The target is an ABC transporter substrate-binding protein from Gammaproteobacteria.

Target sequence: MTSIPRCFAVLVATTLLSGNLSAQEFNFTDVTGQEIKLEAPPRRIITLPNPAAATFIAIDGSTELLVGMNEGSKRAFESGMMSVMFPEAVDISSDILSENGGWMPNVEAIAELKPDLVIQWGERGDDIVAPLRNAGLPVALMVGGGNAGTEELARANMKMVADITGNTEKLSKLIDWRDRGLC

Starting minibinder sequence: SDEEKEFLDFFGLDPDEKYSEYELSEFASVFGFILKNIVTPENLKKLKEFAKKNGQDFMLKFLDKNLG

This is the structural model for those sequences.
Amino acid sequence: MTSIPRCFAVLVATTLLSGNLSAQEFNFTDVTGQEIKLEAPPRRIITLPNPAAATFIAIDGSTELLVGMNEGSKRAFESGMMSVMFPEAVDISSDILSENGGWMPNVEAIAELKPDLVIQWGERGDDIVAPLRNAGLPVALMVGGGNAGTEELARANMKMVADITGNTEKLSKLIDWRDRGLC
Amino acid sequence: SDEEKEFLDFFGLDPDEKYSEYELSEFASVFGFILKNIVTPENLKKLKEFAKKNGQDFMLKFLDKNLG
């Protein structure tokens, strides 16, 4: 028996190439400079910061990536103009913050949604981030809440969303829109 | 202000919530972008009816001027 038959070697090479194409790693840097390493582009995202859900929809063009959002954001989809534009978002869970208040995550409720990425505030203390990471959930951070907000941070948040979704064309349009119409 | 309250009501944001100026600015730009770049003529008609039904004259004027 030869050590490696020709058919076997071709099969091994094809399997390695196919495996690499189907199991590609997905990496991006969050607004705080942390490298986030995922096994695939995320498809089940939970957004805790107020502006995050709408930013994902603006750049992605749909609600399909969102499986949870904070209740303040969800209110827009239940009673505001977003309920007219995206009626399907009523199915996106908003029971994801702790009753203890603040931005403290309800880790059990979040884990039940089986997210592959959670977006959380980065400048409001590790006590609202660590519980998610201790449960094994990948967490990317947004910055710019409260008095810390700047135009540069707003654009950084938008760029992170574009990196996550792969939609650099929509990022360019959103930045142009922001430059021309709103300050 | 009355315009700020109407903005919050139109977008379904809690008028009793304390939003930072940054949060309001980001909401305004992102929601404005969604309106300008994603809304359909059918949805625009429904949005005008929504604003009219809720007495949101500032937002109705904005929709008429900028998206009509």

All structures and outcomes here are computed predictions, not experimental measurements.

## Round 1: position 22

With phenylalanine in place of Tyr22, in the binder's second helix, predicted affinity rises over the starting design. The tyrosine packs against the target's Gly149, while phenylalanine also reaches Thr150, Glu151 and Ala154. Removing the hydroxyl probably lets the ring settle closer to this surface. The mutant becomes the reference.

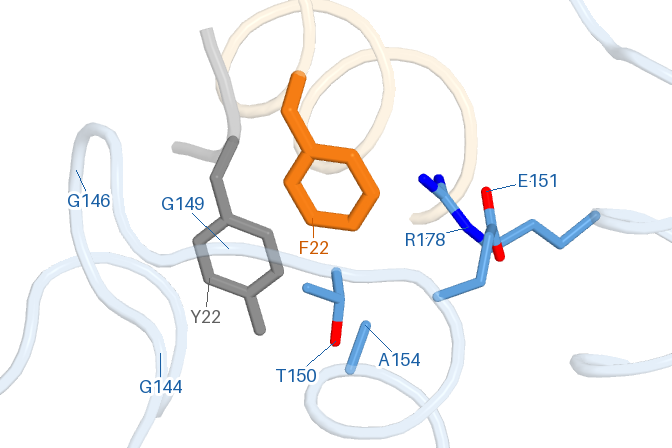
Phenylalanine in place of Tyr22 near the target's Gly149, Thr150, Glu151 and Ala154, with the old side chain gray, the new one orange and target residues blue. The close-ups each come from a single predicted structure, whose polar contacts are dashed; the text counts only contacts that most of the models share.

## Round 2: position 50

Tyrosine in place of Phe50, in the binder's third helix, leaves the score essentially unchanged. The new residue hydrogen-bonds to the backbone of the target's Gly80 but gives up packing on Val84, and the two changes may cancel. Phe50 stays.

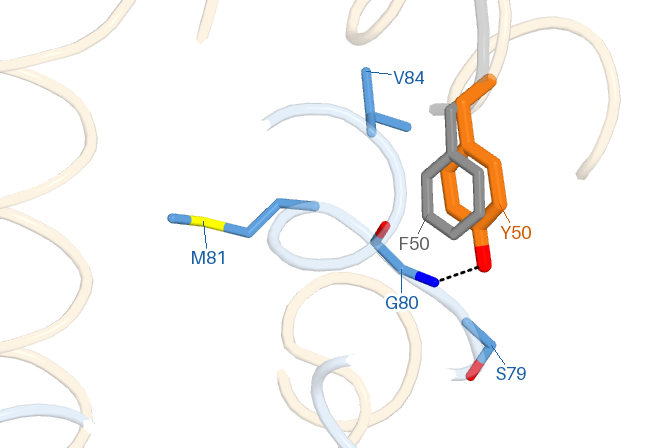
Tyrosine in place of Phe50, beside the target's Gly80 and Val84.

## Round 3: position 23

Arginine in place of Glu23, in the second helix, is inferior by the score. Glutamate rests on the target's Gly146; arginine forms a salt bridge with Glu151 but approaches the like-charged Arg178. The binder's Phe22 also loses the target's Gly149, Thr150 and Glu151. Repulsion and disturbed packing plausibly outweigh the salt bridge, and Glu23 is retained.

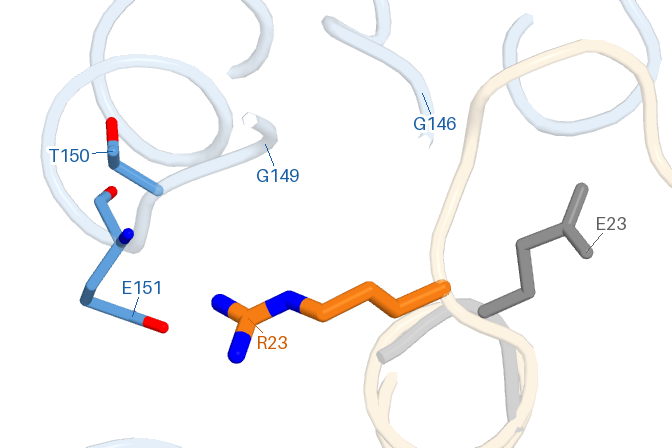
Arginine in place of Glu23, near the target's Gly146 and Glu151.

## Round 4: position 43

Phenylalanine in place of Asn43, in the third helix, has a neutral predicted effect. Both residues only graze the target's Val84 and Met85, so the ring apparently finds little to bury against. The reference stands.

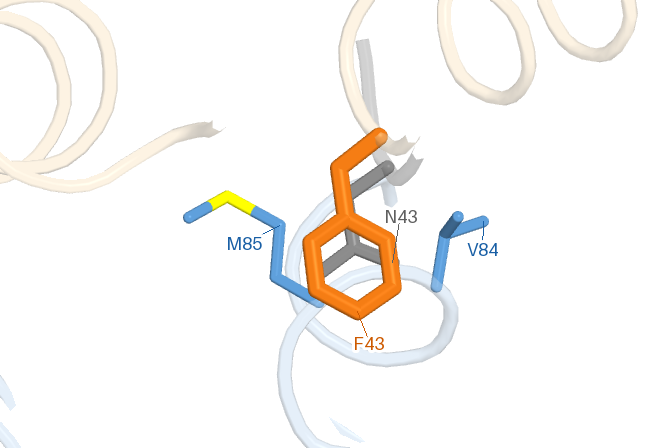
Phenylalanine in place of Asn43, with the target's Val84 and Met85.

## Round 5: position 31

Isoleucine in place of Phe31, in the second helix, gives a poorer predicted binder. Phenylalanine lies against the target's Ala54 and Met82, whereas isoleucine packs only on Met81. The shorter, branched side chain may fit this hydrophobic patch less well, and it is not kept.

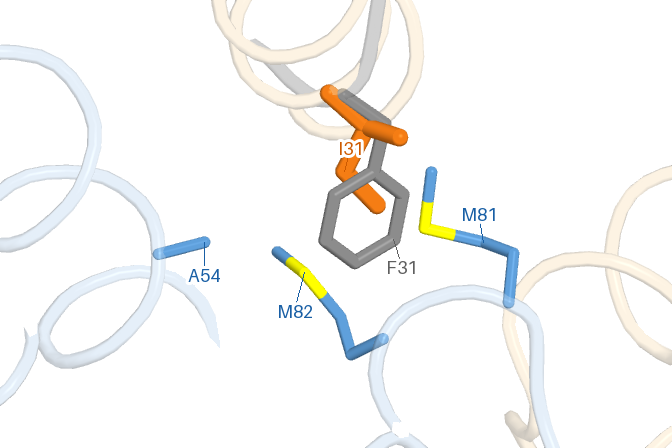
Isoleucine in place of Phe31, by the target's Ala54, Met81 and Met82.

## Round 6: position 10

The predicted effect of tyrosine in place of Phe10, in the first helix, is negative. Either residue packs on the target's Met81 and shares a backbone hydrogen bond with it, so the local contacts do not explain the result. Elsewhere, the binder's Ile34 and Phe50 lose the target's Ile57 and Val84, respectively. Phe10 remains.

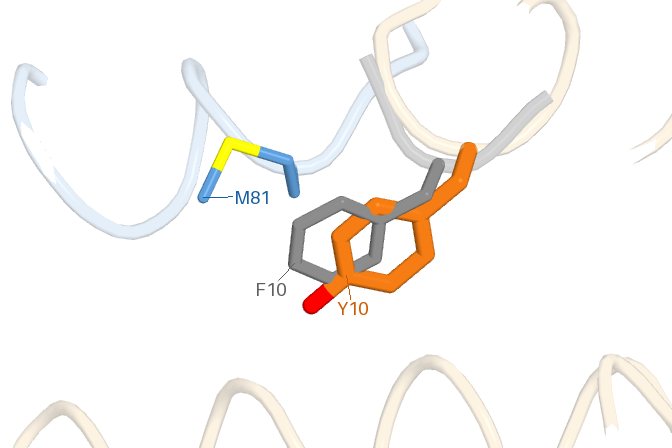
Tyrosine in place of Phe10, next to the target's Met81.

## Round 7: positions 9 and 47

With tyrosine in place of Asp9 and lysine in place of Leu47, predicted affinity falls. Position 9, in the first helix, hardly meets the target's Gly80 in either form. In the third helix, Leu47 covers the target's Met81, Val84 and Met85, and lysine loses Val84. A charge on this nonpolar patch is a plausible cause, though neither mutation is tested alone. Both are dropped.

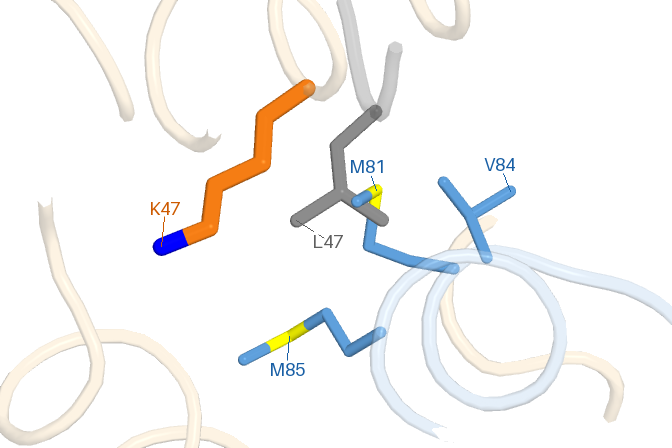
Lysine in place of Leu47, against the target's Met81, Val84 and Met85.

## Round 8: position 33

Valine in place of Phe33, in the second helix, lowers predicted affinity. It preserves packing on the target's Ala58, Leu174 and Trp177 but no longer reaches Lys170 or Lys173. The site appears to need a large side chain that can also cover the nonpolar stems of these lysines. Phe33 is kept.

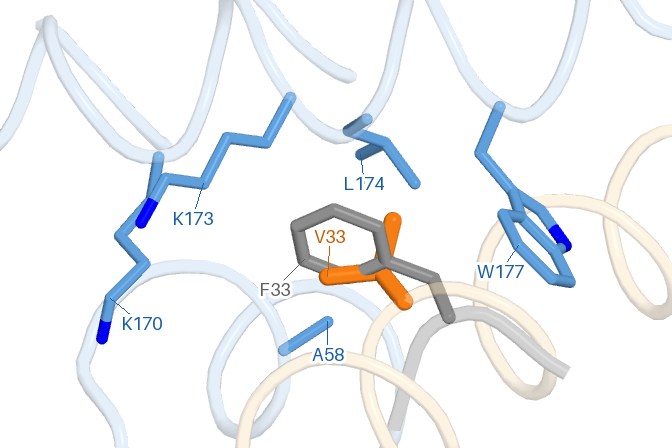
Valine in place of Phe33, among the target's Ala58, Lys170, Lys173, Leu174 and Trp177.

## Round 9: positions 23 and 38

Threonine in place of Glu23 together with serine in place of Ile38 is about level with the reference by the score. Threonine hydrogen-bonds to the backbone of the target's Gly146. Serine, at the end of the second helix, largely surrenders isoleucine's packing on the target's Ile57, Gly61, Met85 and Phe86. A gain may offset a loss, or both may matter little. Neither is adopted.

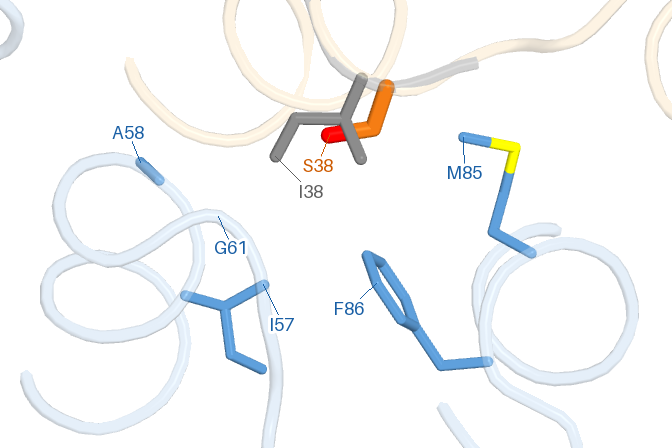
Serine in place of Ile38, with the target's Ile57, Gly61, Met85 and Phe86.

## Round 10: position 35

Tryptophan in place of Leu35, in the second helix, is inferior by the score. Like leucine, it packs on the target's Met81, gaining no new partner. Meanwhile the binder's Ser25 loses its hydrogen bonds to the target's Arg178, and Ile34 loses the target's Met85, suggesting that the bulk shifts the helix. Leu35 stays.

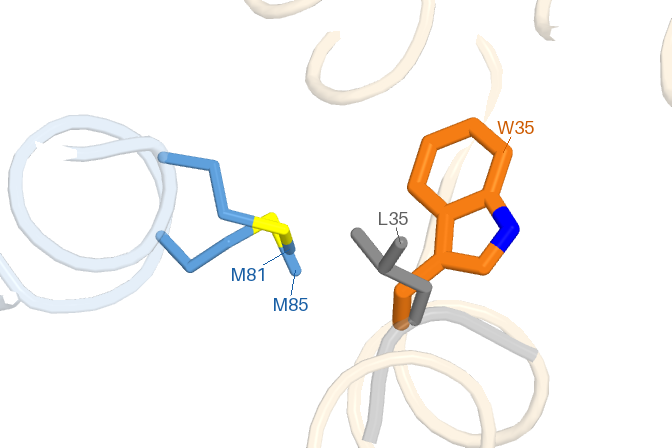
Tryptophan in place of Leu35, near the target's Met81 and Met85.

## Round 11: position 31

Methionine in place of Phe31 yields a better predicted binder. It gives up the target's Ala54, keeps Met82 and adds Phe77 and Met81. A long, flexible chain may follow this patch better than either the rigid ring or the branched isoleucine. The binder's Glu17 also gains a salt bridge with the target's Arg75, although Ser25 loses its bonds to the target's Arg178. This design is the new reference.

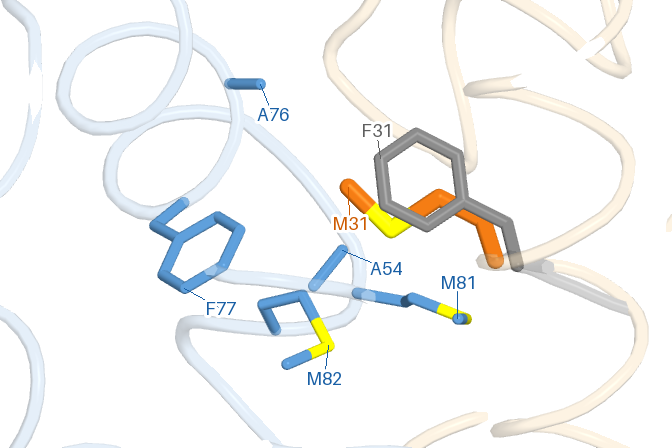
Methionine in place of Phe31, with the target's Ala54, Phe77, Met81 and Met82.

## Round 12: position 38

For tyrosine in place of Ile38, the predicted effect is positive. In the current reference, isoleucine packs only on the target's Met85. Tyrosine instead lies against Ala58 and Gly61 and hydrogen-bonds to Lys170 and the Ala58 backbone. A ring with a polar tip seems to suit this site, reaching partners that isoleucine and serine do not bond to. Tyr38 is carried forward.

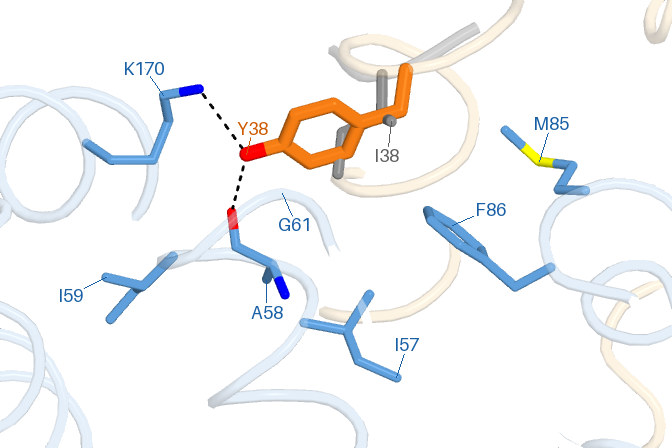
Tyrosine in place of Ile38, beside the target's Ala58, Gly61, Met85 and Lys170.

## Round 13: positions 27 and 36

The design with tyrosine in place of Phe27 and alanine in place of Lys36, both in the second helix, is superior by the score. Tyrosine keeps the target's Pro51 and Ala54, and trades Ser73 and Ala76 for packing on Asn50 and a hydrogen bond to its backbone. Alanine touches the target's Trp177, as lysine does. The new bond may help, as may removing a positive charge near the target's basic residues, but the contributions cannot be separated. Both mutations enter the reference.

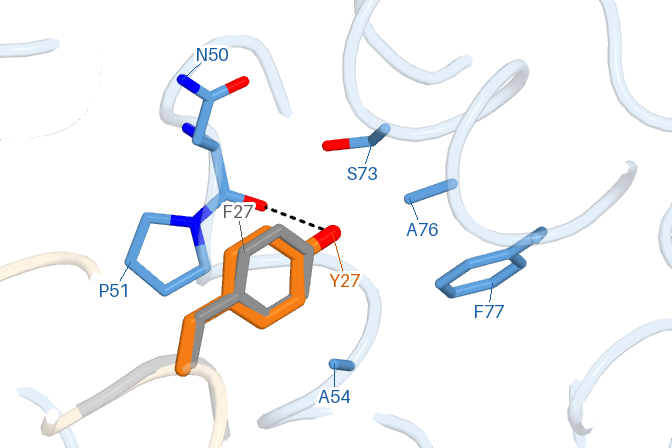
Tyrosine in place of Phe27, near the target's Asn50, Pro51, Ala54, Ser73 and Ala76.

## Round 14: position 12

With glutamate in place of Gly12, in the loop after the first helix, predicted affinity falls sharply. Glycine makes little contact, while glutamate hydrogen-bonds to the target's Ser79 and packs on Gly80. However, the binder's Phe10 loses its backbone bond to the target's Met81, Phe11 loses its packing there, and Tyr27 loses its bond to the target's Asn50. The loop probably depends on glycine's small size or backbone freedom. Gly12 is retained.

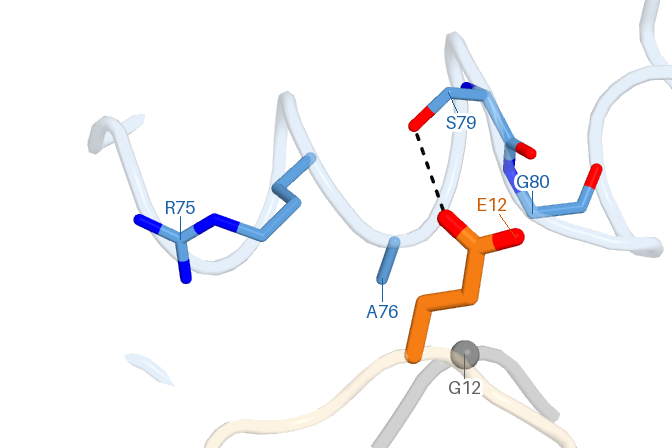
Glutamate in place of Gly12, by the target's Ser79 and Gly80.

## Round 15: positions 25 and 26

Glutamine in place of Ser25 with tryptophan in place of Glu26, both in the second helix, leaves predicted affinity about the same. Glutamate packs on the target's Ala154; tryptophan spreads over Pro51, Trp121, Met142, Asn157 and Met158 and hydrogen-bonds to Thr55. Glutamine, however, forfeits serine's hydrogen bonds to the target's Arg178. The changes may offset each other, and neither is kept.

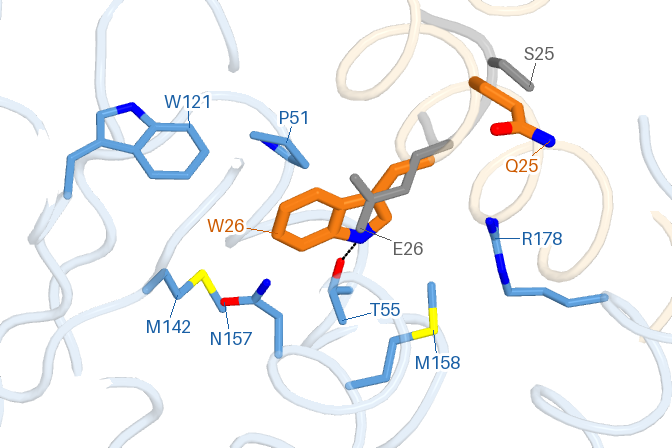
Tryptophan in place of Glu26 and glutamine in place of Ser25, with the target's Pro51, Thr55, Trp121, Met158 and Arg178.

## Final design and target preferences

The best design is the round 13 reference, carrying Phe22, Tyr27, Met31, Ala36 and Tyr38. It is a far better predicted binder than the starting design, and its interface is modelled with confidence.

Final sequence: SDEEKEFLDFFGLDPDEKYSEFELSEYASVMGFILANYVTPENLKKLKEFAKKNGQDFMLKFLDKNLG

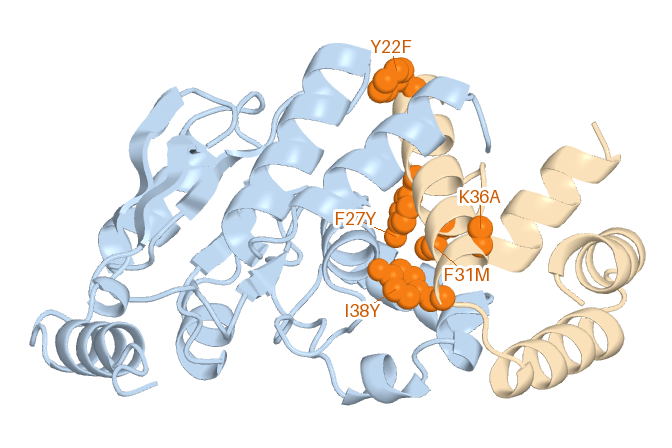
The final complex, with the target pale blue, the binder pale orange and the side chains that differ from the start as orange spheres.

The predictions favor a largely hydrophobic interface carried by the binder's second helix. They prefer phenylalanine at 22 against the target's Gly149 to Ala154, a large ring at 33 between its Ala58 and Trp177, and flexible methionine at 31 against its Phe77, Met81 and Met82. The binder's Phe10, Phe11, Ile34, Leu35, Leu47 and Phe50 supply further nonpolar cover around the target's Met81 to Phe86.

Polar groups are favored where they have partners: tyrosine at 38 for the target's Ala58 and Lys170, and tyrosine at 27 for its Asn50, the latter supported only jointly with alanine at 36. The binder's Glu17 and Ser25 pair with the target's Arg75 and Arg178, respectively.

The predictions argue most strongly against glutamate in place of the binder's Gly12. They also disfavor tyrosine at 10, arginine at 23, short branched residues at 31 or 33, tryptophan at 35 and, less certainly, lysine at 47.